Side-chain substitutions in a minibinder against UPF0102 protein C4541_11815

The target was the bacterial UPF0102 protein C4541_11815, or possibly one domain of it. Its site comprised a helix bearing Arg79, Leu82, Phe83, Leu85, Ser86 and Ser87, the loop from Cys88 to Asp93, and a strand carrying Glu94 and Tyr95. Nearby lay Tyr36, Asp47 and the stretch from Ala122 to Ile127.

Target sequence: MGLFNRKIGGFGEDIAEAFLKKKGYRILATNFYTPYGELDIIALEDDTLAFIEVKTRRTMKYDVPFASITEQKQKKIVRSALFYLSSCDIAFDEYRFDAVSIMFSRSGQCPNIEIIRNAFEAGEQVIL

Starting binder, 72 residues with two helices facing the site: DFRRRAARIRREFYEERERLEFQLLRELNEIRAKLPREERREATKRALRRLRRKFERLIAEYEEEMRRLRRQ

Modelled complex:
């Protein structure tokens, strides 16, 4: 990914990482690449292993509802998480798939940041 | 010919890898559904250790099959 293409995405991921640390998450990896795609942030909240997708939004003229993670993206995230789990030795009790929503204001004020725990669940249908 | 045989070996490797990934997902979901939280850490550790050995064997078998094909 080139510098210009990563400018907004990298900035959003840095914000998410800092926010998650402030909320007590322990960051294990960022930008973890797999054959199926990239995992934005992998972190522990206590004994729960979270695979975290970072979503950046801009305020539009009118409010736009938060767009959920598509089924295609969910499949890529789950396959990437299974790849991570197959190769990394990390202790945890549970795992889940979270999102961090970052909404930038028009004025350039501090962004609104929200953690969405259990943004989706991985069922067997995700691999099929 | 070499290309056809190599393609078959790769296809079989990816099919088996997908089966193991599905098995891992199923076992992790069963642990969450069936075990109390305090037991999940050790059950997950055992499942991951077992499945990682299978992944390692699969990779080793693939590499050996490709090595044998190149020698023909």
């Amino acid at each position: 990914m080139g510098l210009f293409n990563r400018k907004i995405g990298g900035f959003g991921e840095d914000i998410a990482e800092a926010f998650l640390k402030k909320k007590g998450y322990r960051i294990l990896a960022t930008n973890f690449y797999t054959p199926y795609g990239e995992l934005d942030i992998i972190a522990l909240e206590d004994d729960t292993l979270a695979f975290i997708e970072v979503k950046t939004r801009r305020t539009m003229k009118y409010d736009v509802p938060f767009a959920s993670i598509t089924e295609q993206k969910q499949k890529k995230i789950v396959r990437s998480a299974l790849f991570y789990l197959s190769s990394c030795d990390i202790a945890f009790d549970e795992y889940r798939f979270d999102a961090v929503s970052i909404m930038f204001s028009r004025s350039g004020q501090c962004p609104n940041i929200e953690i969405i725990r259990n943004a989706f669940e991985a069922g067997e249908q995700v691999i099929l | 010919d070499f290309r056809r045989r190599a393609a078959r070996i790769r296809r079989e490797f990816y099919e088996e890898r997908e089966r193991l990934e599905f098995q891992l997902l199923r076992e992790l979901n069963e642990i969450r559904a069936k075990l109390p939280r305090e037991e999940r850490r050790e059950a997950t550790k055992r499942a991951l250790r077992r499945l990682r050995r299978k992944f390692e064997r699969l990779i080793a078998e693939y590499e050996e099959e490709m090595r044998r094909l190149r020698r023909q």

All structures and binding outcomes here were predicted by computer, and none was measured. Each step substituted residues in the best binder so far, called the reference, and was judged against it.

Step 1 was Glu18→Met in the binder's first helix, where the glutamate formed a salt bridge with target Arg79. With this substitution, predicted association seemed to hold. Methionine only grazed target Arg79 and Ile127, suggesting that the charge pair was dispensable. The starting design remained the reference.

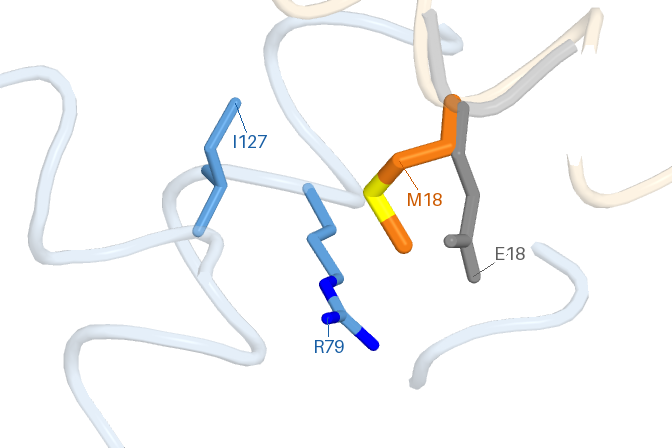
Glu18→Met beside target Arg79 and Ile127, with the old side chain gray, the new one orange and target residues blue. Dashes in these pictures mark polar contacts in a single prediction; a bond that most other predictions lack is treated as absent in the text.

Step 2 was Arg32→Leu, also in the first helix. The arginine lay against target Tyr95 and hydrogen-bonded to its backbone. With leucine swapped in, the design was predicted to bind much like the reference. Leucine rested on target Glu94 and Tyr95, so nonpolar contact may have compensated for the lost bond. It was not kept.

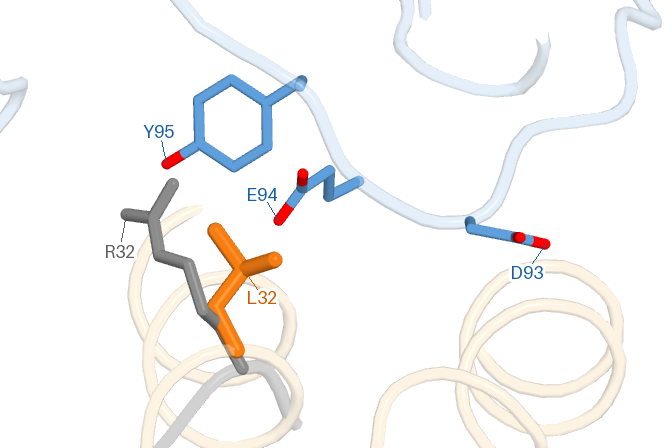
Arg32→Leu with target Asp93, Glu94 and Tyr95.

Step 3 combined Arg17→Pro/Arg32→Gln/Leu48→Met. Arg17 brushed target Pro35 and Tyr36, Arg32 held Tyr95, and Leu48, in the second helix, leaned on Phe92. The predicted consequence was greatly weakened binding. No reliable placement of the binder emerged, and the variant was dropped. Proline lacks the backbone NH that a helix needs, making it a suspect, although no substitution was isolated.

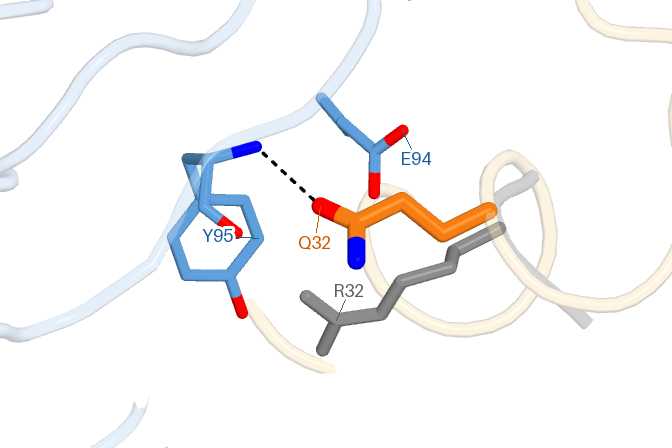
Arg32→Gln with target Glu94 and Tyr95.

Step 4 combined Leu28→Pro/Arg32→His/Arg37→Met. Leu28 and Arg32 both contacted target Tyr95, while Arg37 hydrogen-bonded to Thr48 and paired with Glu94. Following these substitutions, the modelled complex showed severely impaired binding. Its arrangement was uncertain, and the set was discarded. A proline within the helix and the loss of two positive charges near acidic target residues were both plausible causes.

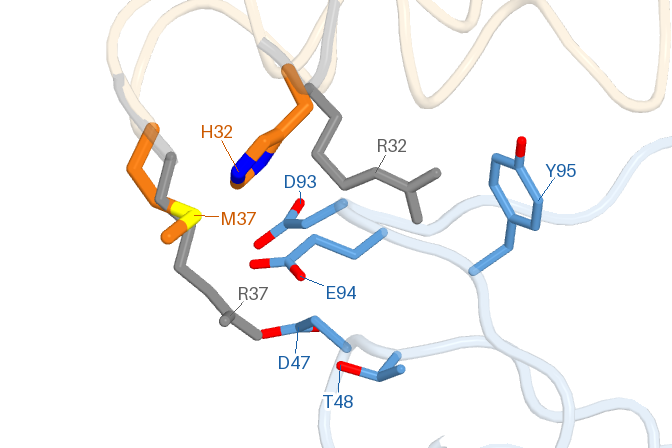
Arg37→Met and Arg32→His overlaid on the reference pose, with target Asp47, Thr48, Asp93, Glu94 and Tyr95.

Step 5 was Leu48→His, replacing a side chain that packed against target Phe92. With histidine, predicted association seemed to improve. The ring retained Phe92, added target Leu85 and Cys88, and hydrogen-bonded to the Leu85 backbone. Binder Thr44 also gained a bond to the backbone of target Asp93, though some first-helix packing was lost. Histidine probably suited this end of the target helix because it could both pack and satisfy exposed backbone groups. This became the reference.

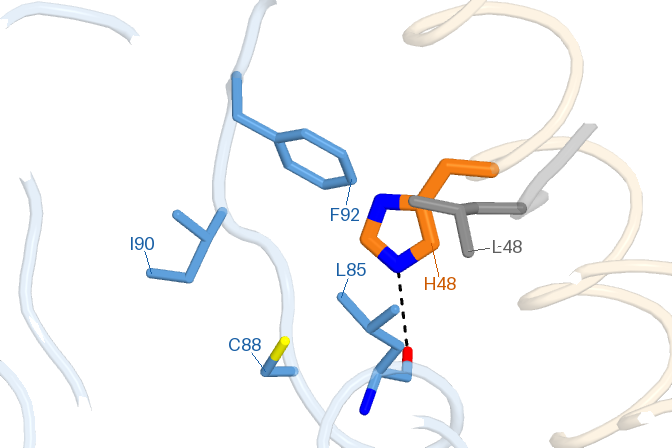
Leu48→His with target Leu85, Cys88, Ile90 and Phe92.

Step 6 was Phe55→Val in the second helix, where the phenyl ring rested on target Ser86. Swapping in valine gave a stronger predicted binder. Valine still touched Ser86, but contacts shifted elsewhere: binder Glu21 gave up its salt bridge to target Arg79 and hydrogen-bonded to Ser86, while binder Arg17 gained a bond to Ser87. Removing bulk may have let the first helix settle against the serines. Val55 joined His48 in the reference.

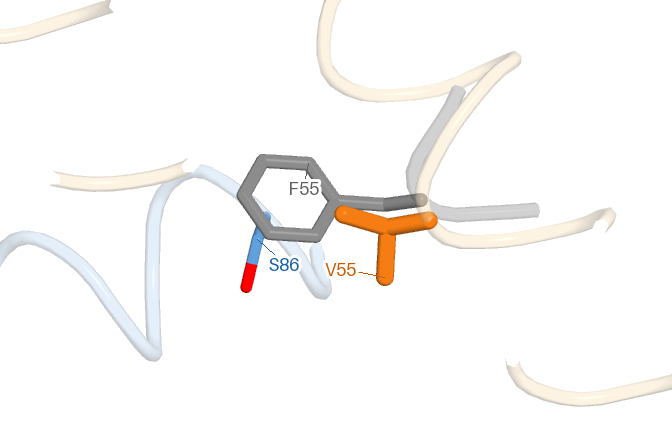
Phe55→Val with target Ser86.

Step 7 was Phe22→Met, at a first-helix position covering target Leu82 and Ile127. The computed consequence was preserved binding. Methionine kept only the Ile127 contact, suggesting that a flexible hydrophobic chain was adequate here. Phe22 stayed.

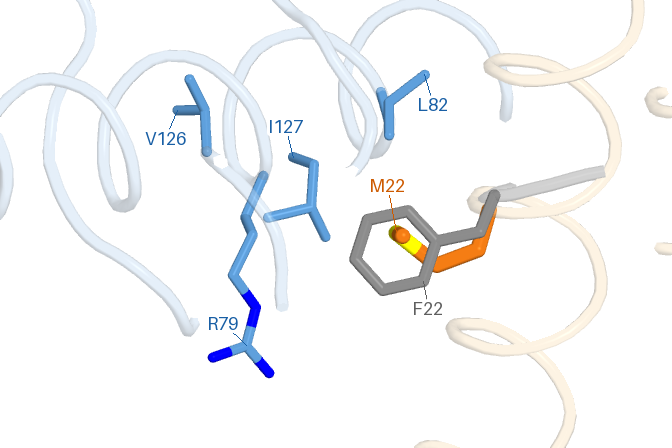
Phe22→Met with target Arg79, Leu82, Val126 and Ile127.

Step 8 was Glu21→Tyr. The glutamate lay against target Leu82 and Ser86 and hydrogen-bonded to the serine. Following the substitution, the complex showed sharply impaired binding in the prediction. Tyrosine touched more of the target, namely Tyr36, Leu82, Phe83 and Ser86, yet the hydrogen bond disappeared, as did those from binder Arg17 to Ser86 and Ser87. The extra packing apparently could not replace this polar network, and Glu21 was retained.

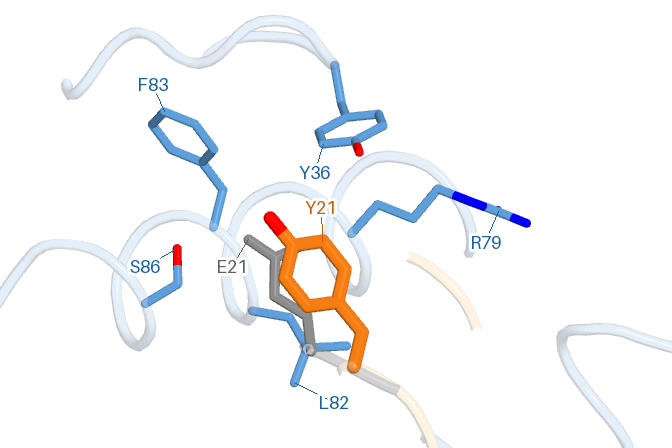
Glu21→Tyr with target Tyr36, Arg79, Leu82, Phe83 and Ser86.

Step 9 was Arg40→Lys in the second helix, where arginine formed a salt bridge with target Glu94. With lysine, modelled association seemed to hold. The bridge survived, so either positive side chain appeared to serve. The reference was unchanged.

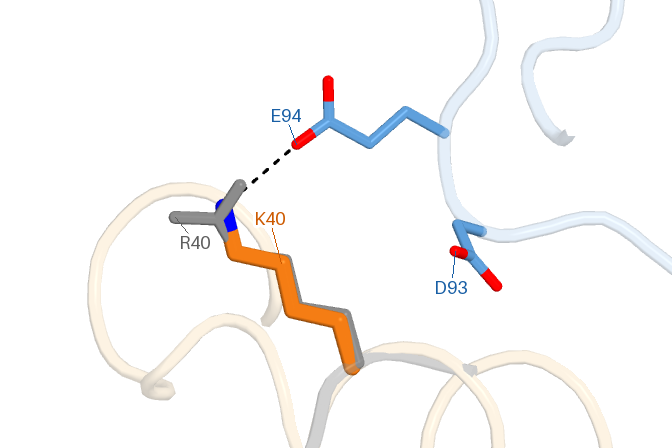
Arg40→Lys with target Asp93 and Glu94.

Step 10 was Glu18→Tyr, again replacing the partner of target Arg79. With tyrosine swapped in, the design ended up a weaker predicted binder. The ring lay on target Arg79 and Ile127, while binder Phe22 lost contact with Leu82. Since methionine had been tolerated without the salt bridge, the likelier problem was a rigid ring disturbing neighboring packing. Tyrosine was rejected.

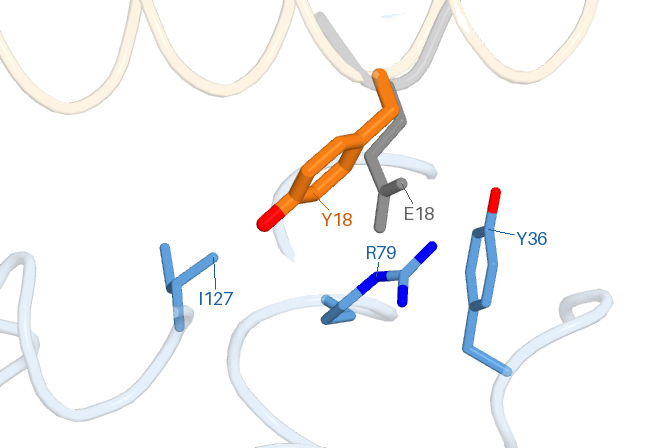
Glu18→Tyr with target Tyr36, Arg79 and Ile127.

Step 11 combined Glu18→Asp/Glu21→Leu/Lys45→Arg. Glu18 paired with target Arg79, Glu21 touched Leu82 and bonded to Ser86, and Lys45 had no persistent partner. The predicted consequence was much weaker binding. Asp18 hydrogen-bonded to target Tyr36, Leu21 packed against Tyr36, Leu82 and Phe83, and Arg45 reached Ala91. The serine bonds from binder positions 17 and 21 vanished again, a possible cause that this step alone could not establish. Nothing was carried forward.

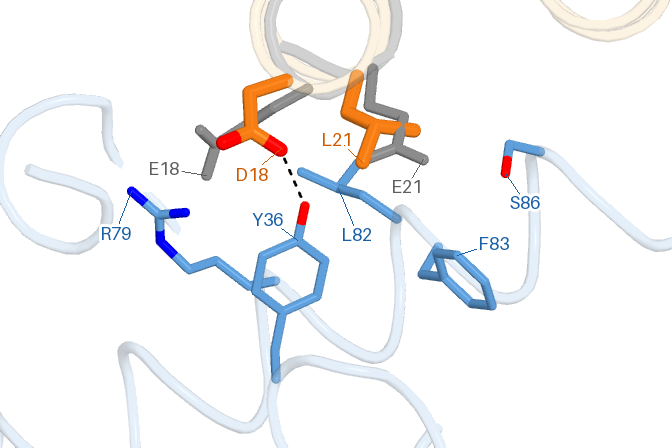
Glu21→Leu and Glu18→Asp with target Tyr36, Arg79, Leu82, Phe83 and Ser86.

Step 12 combined Glu21→Leu/Arg41→Lys/Arg68→Glu. Glu21 bonded to target Ser86, Arg41 bridged Asp47 and Asp93, and Arg68 made no lasting target contact. Following these substitutions, the modelled complex showed heavily impaired binding. Lys41 kept only the Asp47 bridge, and Glu68 found no partner. Leu21 sat as before, with the same serine bonds missing, which pointed toward the shared substitution. The reference stood.

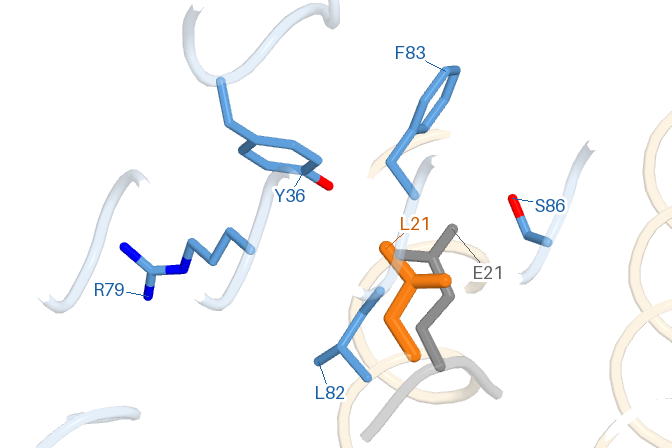
Glu21→Leu with target Tyr36, Arg79, Leu82, Phe83 and Ser86.

Step 13 was Arg52→Met in the second helix. Arginine ran along target Ser86 through Asp89 and hydrogen-bonded to the Ser86 backbone. With methionine, predicted association seemed to hold. It still covered Ser86 and Cys88, suggesting that a long chain could suffice without the charge or the bond. Arg52 remained.

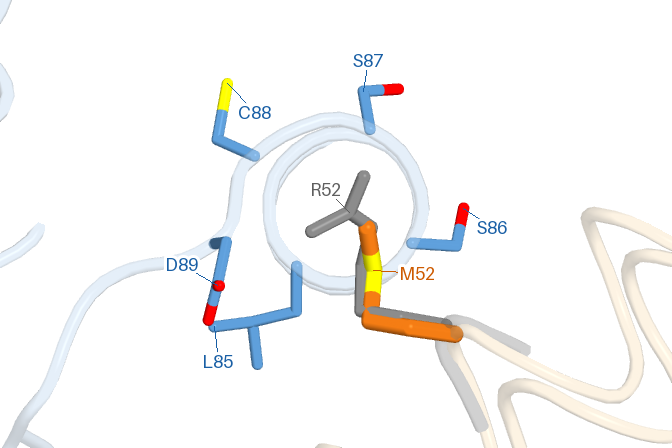
Arg52→Met with target Leu85, Ser86, Ser87, Cys88 and Asp89.

Step 14 combined Arg41→Met/His48→Tyr/Leu51→Met. Arg41 paired with target Asp47 and Asp93, and Leu51 touched Ser86. His48 by now bonded to the backbones of target Leu85, Cys88 and Ile90. Swapping in all three gave a far weaker predicted binder. It could not be positioned with confidence and was set aside. Methionine cannot form salt bridges, and tyrosine may have been too long for the histidine's niche, but the effects were inseparable.

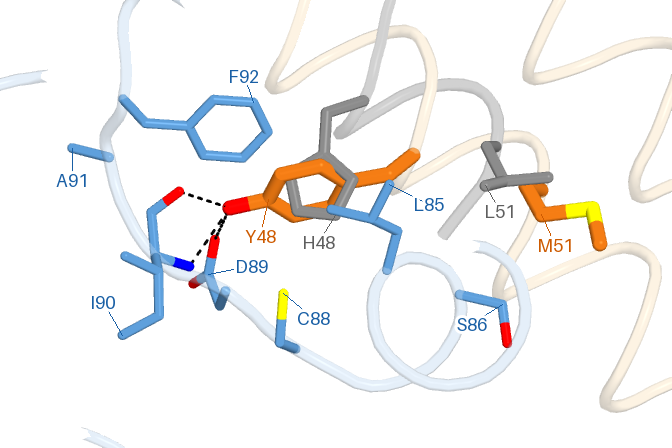
His48→Tyr and Leu51→Met with target Leu85, Ser86 and Cys88 through Phe92.

Step 15 was Glu21→Leu alone, replacing the glutamate that touched target Leu82 and bonded to Ser86. The computed consequence was greatly weakened binding. Leucine again met target Tyr36, Leu82 and Phe83, while the serine bonds of binder positions 17 and 21 were lost. This substitution was therefore enough to produce a large drop like those in steps 11 and 12. As with tyrosine, hydrophobic contact seemed a poor exchange for those bonds, and Glu21 stayed.

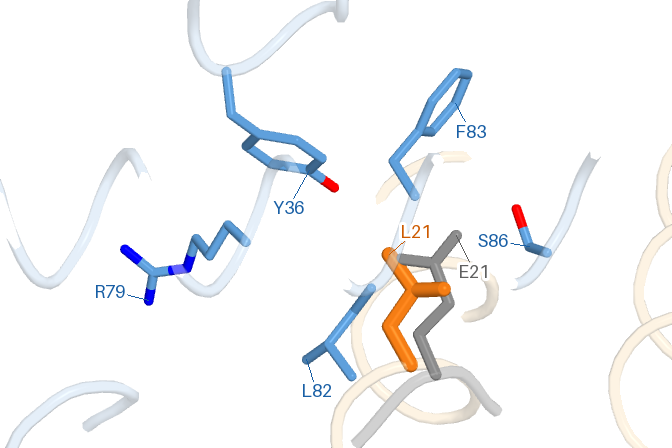
Glu21→Leu with target Tyr36, Arg79, Leu82, Phe83 and Ser86.

Step 16 combined Arg5→Lys/Asn29→Leu/Thr44→Asn. Arg5 had no regular target contact, Asn29 hydrogen-bonded to target Tyr95 and the Ala122 backbone, and Thr44 touched Phe92 and bonded to the Asp93 backbone. Following these substitutions, the complex showed improved predicted binding. Lys5 remained without a partner, Leu29 traded the hydrogen bonds for packing on target Gly123, and Asn44 kept both of threonine's interactions. Binder Glu21 gained contact with target Phe83, and binder Arg32 a salt bridge to Glu94. A small reseating may have helped, though no single substitution could be credited. All three entered the reference.

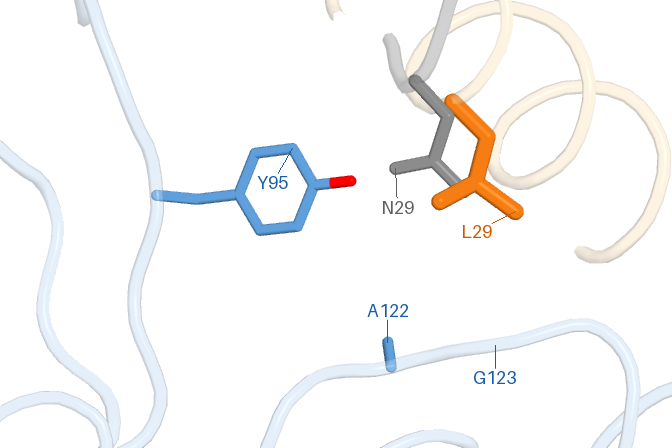
Asn29→Leu with target Tyr95, Ala122 and Gly123.

Step 17 combined Glu21→Ile/Leu24→Asp/Arg32→Pro. Glu21 contacted target Leu82, Phe83 and Ser86, Leu24 lay on Leu85, and Arg32 engaged Glu94 and Tyr95. With these substitutions, predicted association seemed to deteriorate severely. No dependable binding geometry was found, and the variant was dropped. Losing the serine bond, placing a charge against a leucine and putting proline in a helix could each have contributed.

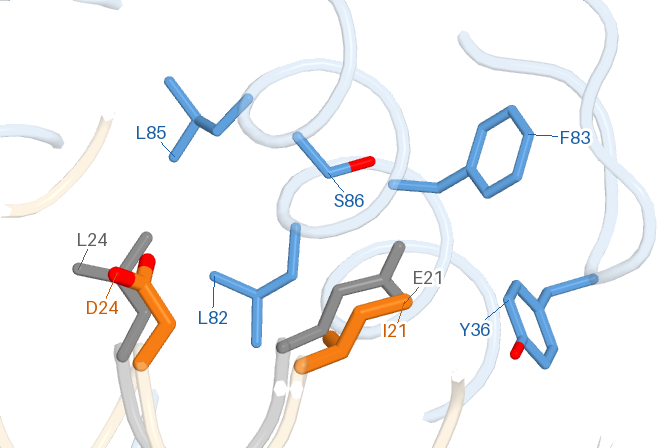
Glu21→Ile and Leu24→Asp with target Tyr36, Leu82, Phe83, Leu85 and Ser86.

Step 18 was Arg17→Asn. The arginine lay across target Phe83 and hydrogen-bonded to Ser86 and Ser87. With asparagine swapped in, the design ended up a much weaker predicted binder. Only the Ser86 bond remained at this position, and binder Arg52 lost its salt bridge to target Asp89. Asparagine was probably too short to cover the ring and reach both serines, so Arg17 was kept.

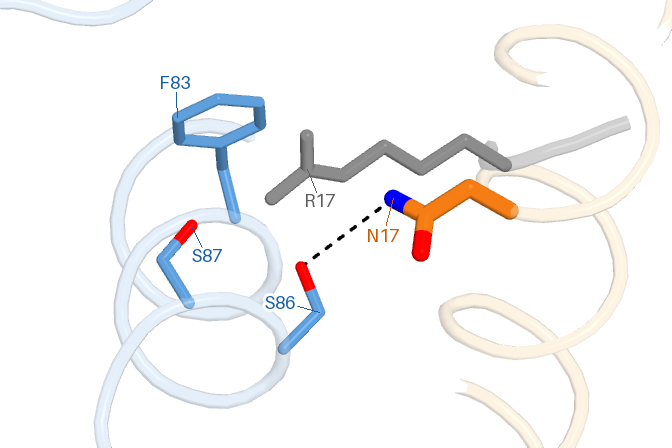
Arg17→Asn with target Phe83, Ser86 and Ser87.

The best design overall came from step 16 and carried Arg5→Lys/Asn29→Leu/Thr44→Asn/Leu48→His/Phe55→Val. It was predicted to bind far better than the start, with a confidently modelled interface.

Final sequence: DFRRKAARIRREFYEERERLEFQLLRELLEIRAKLPREERREANKRAHRRLRRKVERLIAEYEEEMRRLRRQ

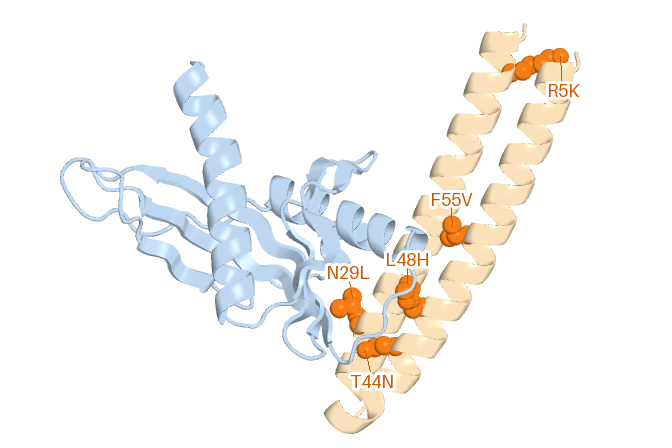
The final complex, with the target pale blue, the binder pale orange and side chains differing from the start shown as orange spheres.

For this target, the predictions favored two polar anchors. One was binder Arg17 with Glu21, hydrogen-bonding to target Ser86 and Ser87 while lying against Phe83. The other was binder His48, bonding to the target backbone at Leu85, Cys88 and Ile90. At binder position 55, small valine was preferred to phenylalanine.

Around these anchors, the favored design placed hydrophobic binder residues 22, 24, 25 and 28 against target Leu82, Leu85, Phe92, Tyr95 and Ile127. Binder arginines 32, 40 and 41 met the acidic Asp47, Asp93 and Glu94, and Asn44 bonded to the Asp93 backbone. Leu29 and Asn44 were supported only as part of a group. Taken singly, methionine at 18, 22 or 52, leucine at 32 and lysine at 40 were tolerated without gain.

The predictions argued against leucine or tyrosine at binder position 21, shortening Arg17 to asparagine, and tyrosine at 18. Helical prolines also looked risky, although they appeared only alongside other substitutions. Above all, the models favored preserving the bonds to the target's serines over adding hydrophobic contact beside them.